Engineer: An arginine on one of the target's helices meets five side chains of the starting nanobody. The target is a STAS-like domain-containing protein from a Hyphomicrobiales bacterium.

Target sequence: MIRVLDIVPSADTTEQGLALLTHLLRGLRQEGDVVISFDGLRTATPSFVNASFVELLRDYPLEEIKRRVKVVKSTRLINEVIKERLFREAKLRAA

Starting nanobody, numbered sequentially: QVQLQESGGGLVQAGGSLRLSCAASGNISSILEVGWYRQAPGKEREFVAAIYINGVIDYADSVKGRFTISRDNAKNTVYLQMNSLKPEDTAVYYCASGADKYWGQGTQVTVSS

Folding the sequences together gives this model.
Amino acid sequence: MIRVLDIVPSADTTEQGLALLTHLLRGLRQEGDVVISFDGLRTATPSFVNASFVELLRDYPLEEIKRRVKVVKSTRLINEVIKERLFREAKLRAA
Amino acid sequence: QVQLQESGGGLVQAGGSLRLSCAASGNISSILEVGWYRQAPGKEREFVAAIYINGVIDYADSVKGRFTISRDNAKNTVYLQMNSLKPEDTAVYYCASGADKYWGQGTQVTVSS
């Protein structure tokens, strides 16, 4: 399990998103699921989400991300940003 | 689609050094992850080292302190400097972007005792 606040002090910037991306790529290189905890965070910016979860679409199809990347201890606001940005980018790649 | 080409392998005595090169056909600074992997005969391919887009570096425990990965954006190349080589390092070495995306033919490293 990867806790976002153990990696970065907030979920706000592109640089913070790239730090999480590194942990996502490291986890996905191995077998099994990658579990991300947003414990202690209420929000995440589009910049953070784009540089972390959305960037995975360059190397992984959406269905694999949905199946293997598990978000826990999150909020509705965080989940909405992640879902909206992933779906938007996946649609653009399918068009 | 960025293609990666390995080179620099050879035969070396134990305790020796080699530097492997991973040359990119495109802009290497935009690649999320460039990794080195190796596979000995009859064994599974194993992770050796990676450098990420933001400059973070990972090493397998078996090579920490002996191998150094680096990236030269001007030469569009990732290097693996291998020092204090052991017979156990004998393998075909591959570089790839993303864990399993574009496996080439690799470059043979043979470490004799």

Analyst: That is target R29, contacted by binder E33, Y37, F47, Y52 and D58. The mostly helical site also includes T22, L25, R26, E55, R58, D59 and the loop residue Y60. All structures and binding changes here are computed, not measured. Each design edits the baseline, the best binder so far.

Engineer: With E33D+K101L, does the binder become less sticky?

Analyst: Yes, far less in the prediction, with no reliable pose. E33 in CDR1 forms a salt bridge with target R29, while K101 in CDR3 grazes target Y60. Shortening the acid may break that bridge, but either edit could be responsible.

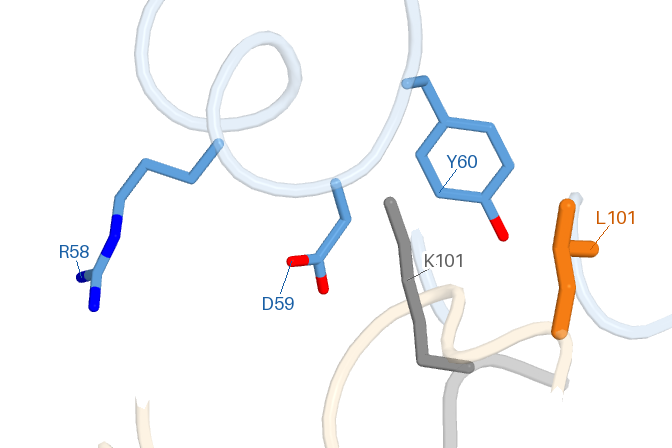
K101L overlaid on the earlier pose near target R58, D59 and Y60, with the old side chain gray, the new orange and target residues blue. The close-ups each come from a single predicted structure, whose polar contacts are dashed; a bond that most other predictions lack is treated as absent in the text.

Engineer: Would K101D alone compromise the hold?

Analyst: Yes, severely, and the model cannot place the binder with confidence. The lysine's faint contact explains little, though an acid might be repelled by target D59.

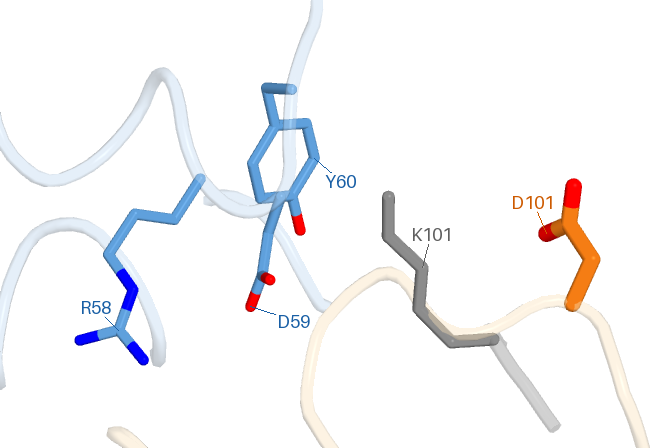
K101D overlaid on the earlier pose near target R58, D59 and Y60.

Engineer: How does L32G+Y52V compare with the baseline?

Analyst: It is predicted to fall far short. Binder L32 packs against target L25, E55, R58 and D59; glycine offers only a backbone hydrogen bond to D59. In CDR2, valine loses the tyrosine's contacts with target T22 and R29 and hardly reaches L25. Shrinking both probably leaves too little surface buried.

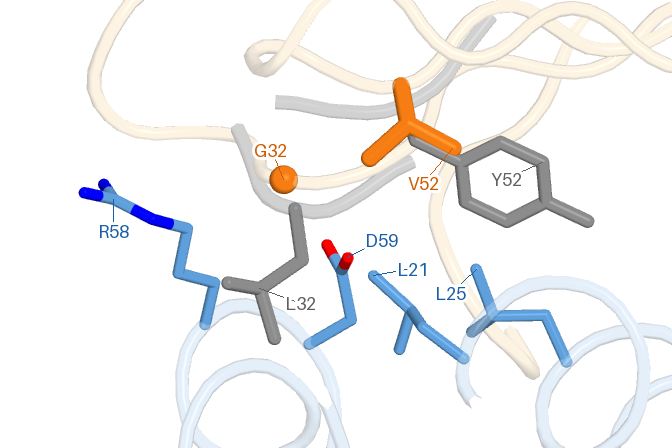
L32G+Y52V near target L25, R58 and D59, with the old binder overlaid on the new pose.

Engineer: Does Y52L+G98S give the target a stronger partner?

Analyst: Yes, a stronger predicted partner, and the new baseline. Leucine gives up the hydrogen bond to target R29 but still packs on T22 and L25. In CDR3, where glycine only skims target D59, serine hydrogen-bonds to it and rests against Y60. Either edit may supply the gain.

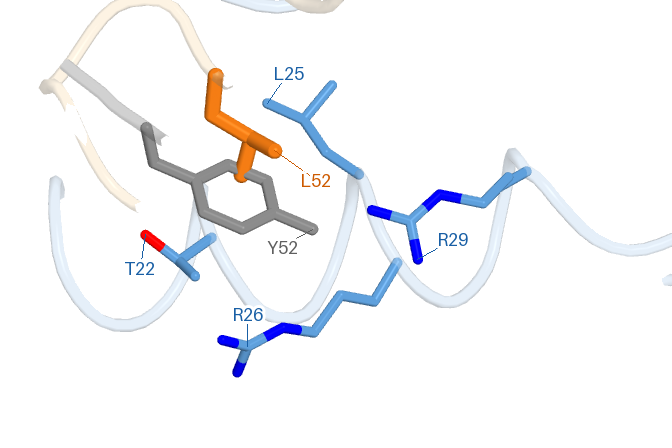
Y52L beside target T22, L25, R26 and R29.

Engineer: Suppose I31P+S98N were present. Would the binder be poorer?

Analyst: Yes, much poorer in the model, without a dependable pose. Binder I31 only brushes target D59, but proline could distort CDR1. Equally, asparagine may not fit where serine bonds to D59.

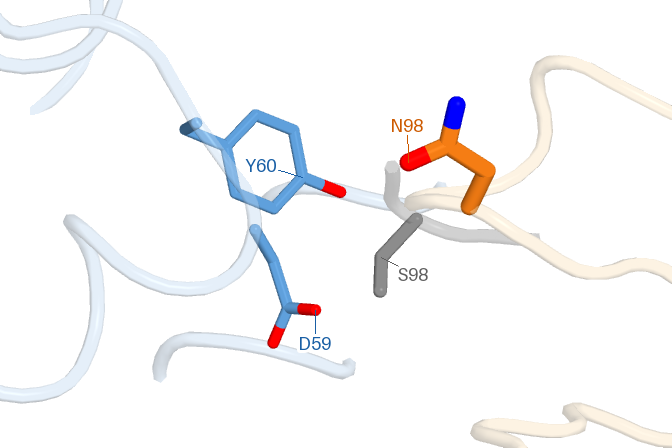
S98N beside target D59 and Y60.

Engineer: Could S30R give a tighter hold?

Analyst: Yes, the computed hold tightens, so this becomes the baseline. The contacts don't explain why. The CDR1 serine scarcely meets target R58 and D59, the arginine puts like charge near R58, and binder K101 loses a salt bridge to target E64.

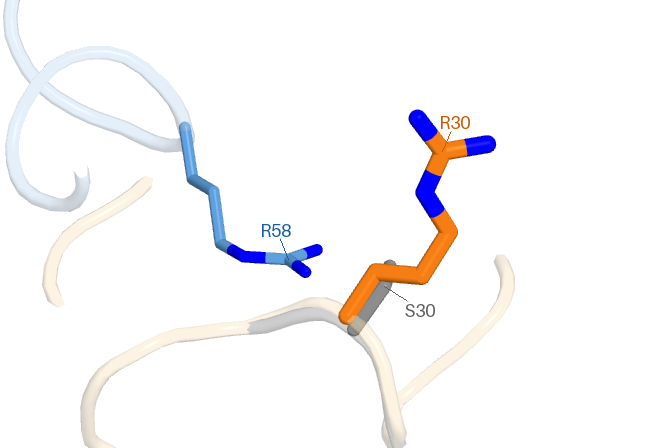
S30R beside target R58.

Engineer: Is the binder less sticky with D58E?

Analyst: Yes, it is predicted to be. Both acids at this CDR2 position form salt bridges with target R26 and R29, and glutamate adds packing on R26. Its extra flexibility may cost more than that contact returns.

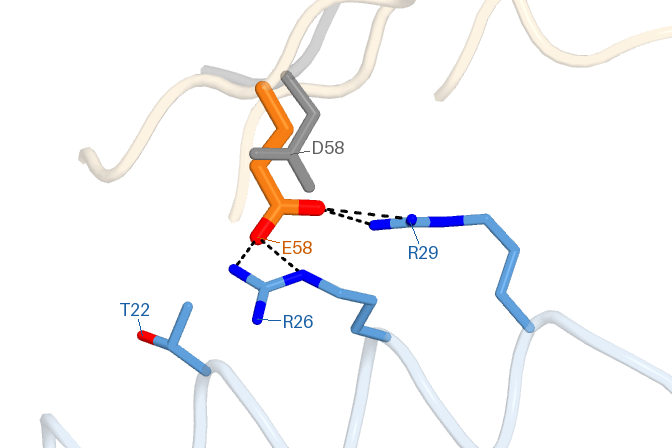
D58E beside target T22, R26 and R29.

Engineer: Would D58G+A99I compromise the hold?

Analyst: Yes, the expected loss is large, and no convincing pose emerges. Glycine cannot make the aspartate's two salt bridges, while isoleucine adds bulk where binder A99 meets target D59. Their effects cannot be separated.

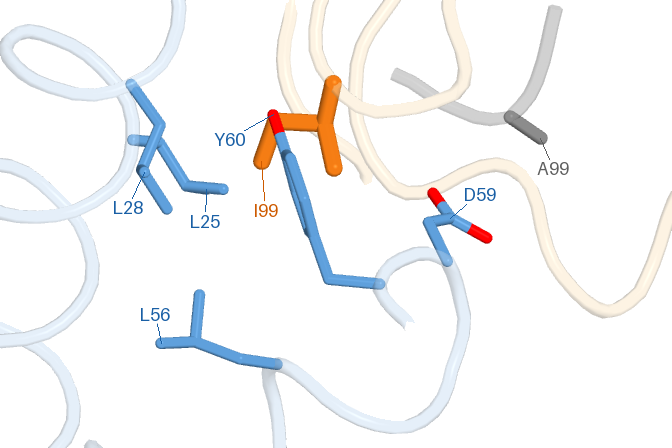
A99I overlaid on the earlier pose near target L25, L56, D59 and Y60.

Engineer: How does L32F measure up?

Analyst: It is predicted to do far worse, with its placement uncertain. The leucine now nestles among target L25, E55, L56, R58, D59 and Y60, its backbone bonded to D59. A rigid ring probably fits that hollow poorly.

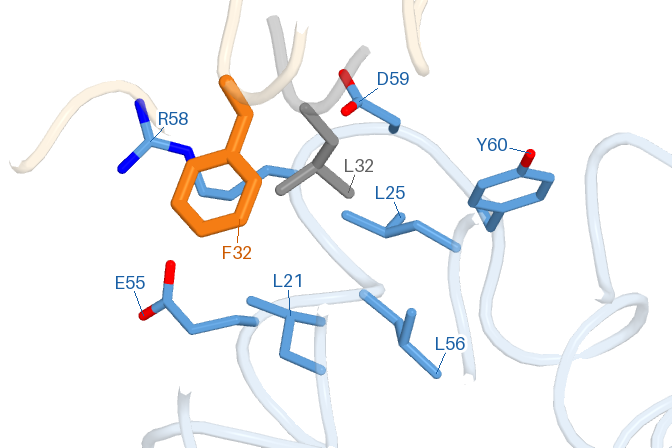
L32F among target L25, E55, L56, R58, D59 and Y60.

Engineer: Does E33I make a stronger partner?

Analyst: No, a much weaker one in the model, with no trustworthy pose. Isoleucine removes the salt bridge to target R29, apparently without supplying anything in its place.

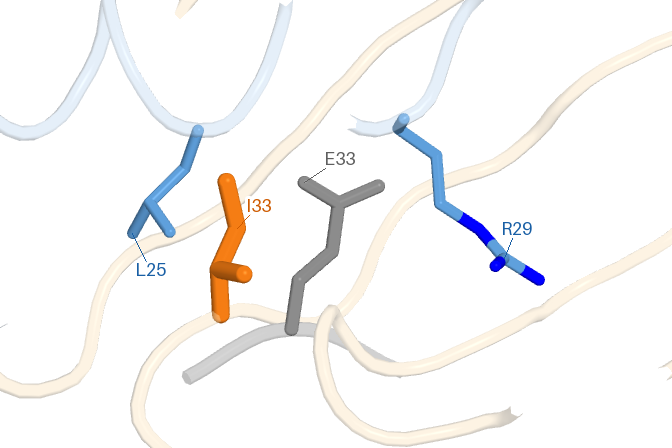
E33I beside target L25 and R29.

Engineer: Suppose E33W instead. Is the binder poorer?

Analyst: No, it is predicted to be better and becomes the baseline. The salt bridge goes here too, but tryptophan packs against target L25 and R29 and hydrogen-bonds to Y60. Binder Y37 also bonds to the backbone of R29, and binder A50 meets that arginine. A broad ring with a hydrogen-bond donor seems to more than repay the lost charge.

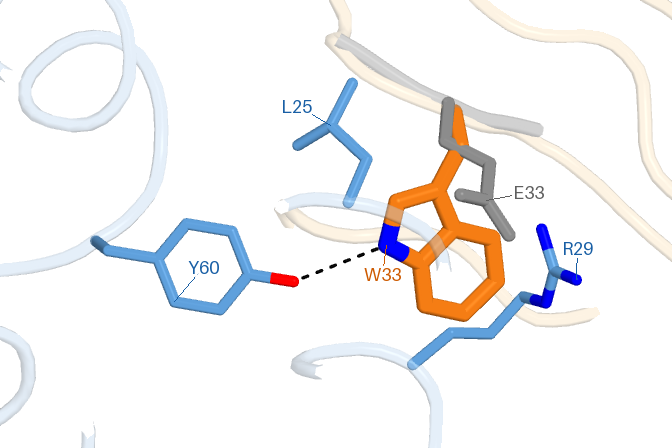
E33W beside target L25, R29 and Y60.

Engineer: Could W33Y+D58W tighten the hold?

Analyst: No, the predicted hold is far looser and the pose unresolved. The design replaces both the ring that reaches target Y60 and the acid paired with target R26 and R29, so neither edit can be singled out.

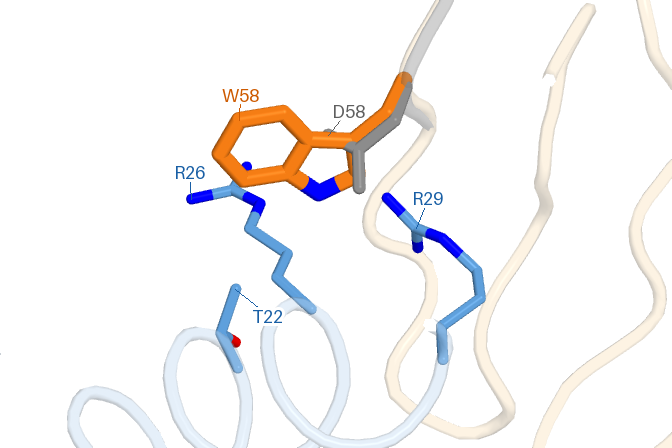
D58W overlaid on the earlier pose near target T22, R26 and R29.

Engineer: Does R30P+D58Y make the binder less sticky?

Analyst: Yes, far less by the computation, which finds no settled pose. Proline replaces the arginine near target R58 and constrains CDR1, while tyrosine removes the charge facing target R26 and R29. Either could hurt.

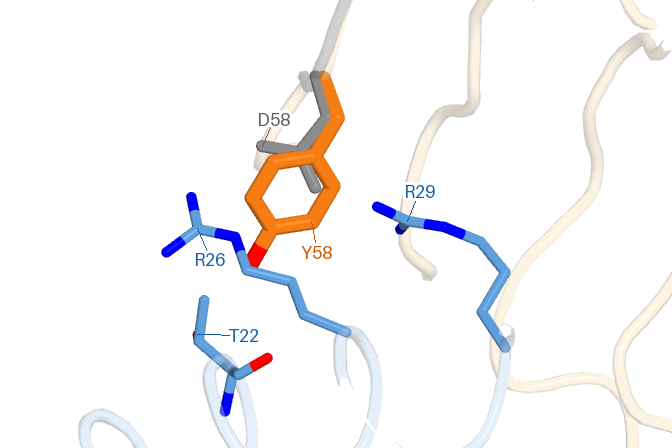
D58Y overlaid on the earlier pose near target T22, R26 and R29.

Engineer: Would D58F by itself compromise the hold?

Analyst: Yes, badly in the prediction, again without a credible pose. This edit isolates the position: aromatic rings can stack with arginines, but this one apparently cannot replace the salt bridges to target R26 and R29.

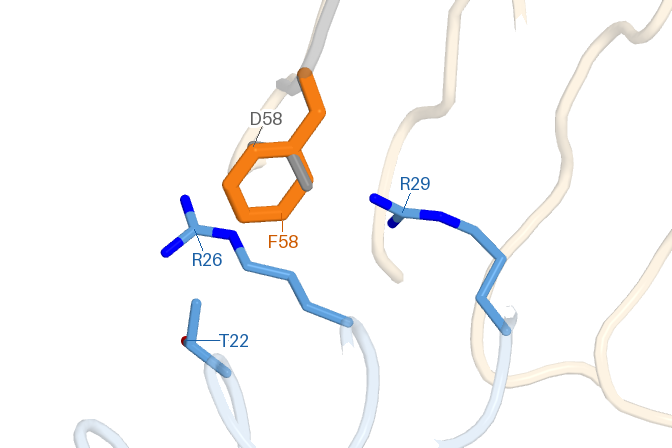
D58F overlaid on the earlier pose near target T22, R26 and R29.

Engineer: How does W33F compare with the baseline?

Analyst: It is expected to underperform. Phenylalanine packs on target L25 and R26 but has no donor for Y60. The pose shifts, and binder L32 loses target L56 and Y60, suggesting that tryptophan helps seat its neighbor.

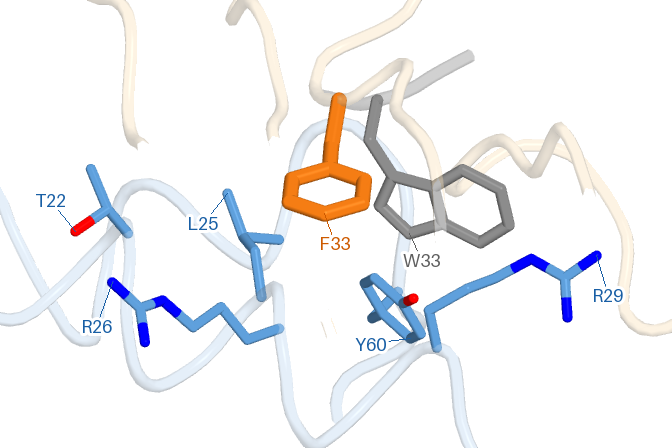
W33F near target L25, R26, R29 and Y60.

Engineer: Does L52F give the target a stronger partner?

Analyst: No, a weaker predicted one. The ring keeps target L25 but trades T22 for R26, and binder A50 and D58 stop packing on target R29. As with tyrosine, an aromatic may be bulkier than this spot needs.

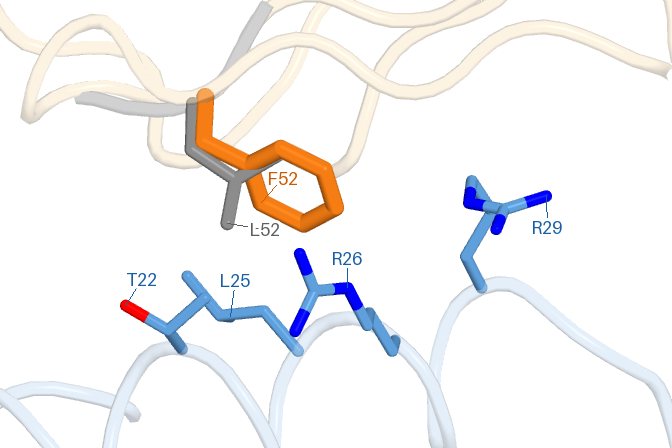
L52F beside target T22, L25, R26 and R29.

Engineer: Suppose L32I were present. Would binding be poorer?

Analyst: Yes, far poorer as modelled. Isoleucine touches only target E55 and R58, losing L25, L56, D59 and Y60. The binder shifts, and its W33 loses the bond to target Y60. The two side chains are the same size, so branching near the backbone is the likely problem.

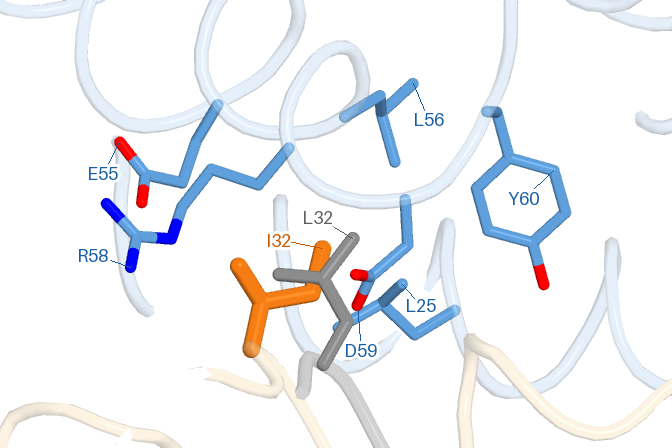
L32I near target L25, E55, L56, R58, D59 and Y60.

Engineer: Could D58E tighten the hold now that W33 is present?

Analyst: No, the predicted hold loosens again. Glutamate keeps both salt bridges but lacks the aspartate's packing on target R26 and R29. The shorter acid seems the better fit in both settings.

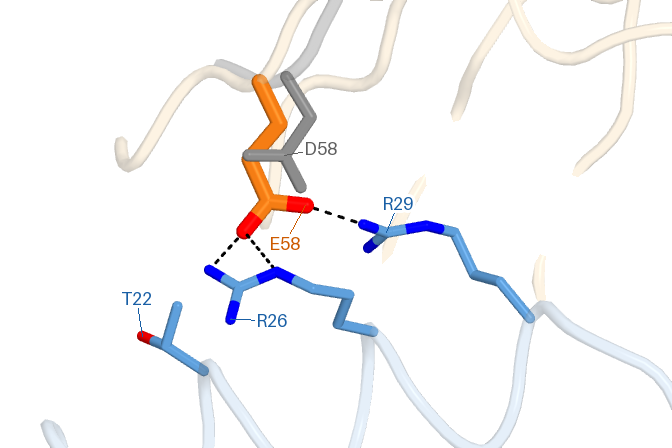
D58E beside target T22, R26 and R29.

Engineer: With I31Y+I53L, is the binder less sticky?

Analyst: Yes, in the prediction. Tyrosine still only grazes target D59, and the CDR2 leucine packs on target R58 as isoleucine does. Binder N54 loses its hydrogen bond to target T22, which may matter, though it cannot be traced to either edit.

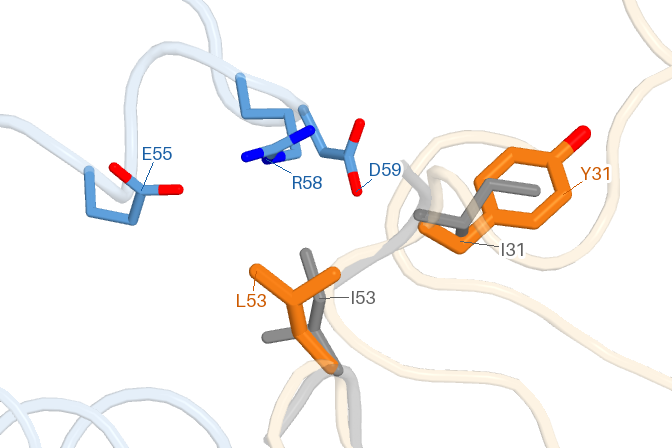
I31Y+I53L near target E55, R58 and D59.

Engineer: Which design is best overall?

Analyst: The one carrying S30R+E33W+Y52L+G98S. It is predicted to bind far better than the start, with a confidently modelled interface.

Its sequence: QVQLQESGGGLVQAGGSLRLSCAASGNISRILWVGWYRQAPGKEREFVAAILINGVIDYADSVKGRFTISRDNAKNTVYLQMNSLKPEDTAVYYCASSADKYWGQGTQVTVSS

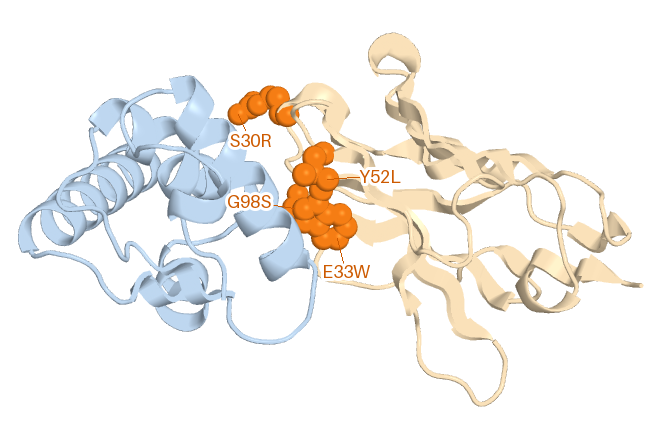
The final complex, with the target pale blue, the binder pale orange and the changed side chains as orange spheres.

Engineer: What does this target want from a binder?

Analyst: The predictions favor leucine at binder position 32, seated among target L25, L56 and Y60, and tryptophan at 33, spanning L25 and R29 and bonding to Y60. At binder 58 they favor aspartate, pairing with target R26 and R29. Leucine at 52 against target T22 and L25 and serine at 98 against target D59 help as a pair, while arginine at 30 helps for no evident reason. Binder Y37, F47 and A50 surround target R29, and binder N54 bonds to target T22.

The predictions argue against a ring or a branch near the backbone at binder 32, isoleucine or phenylalanine at 33, phenylalanine at 52, a longer acid or a ring at 58, and aspartate at 101.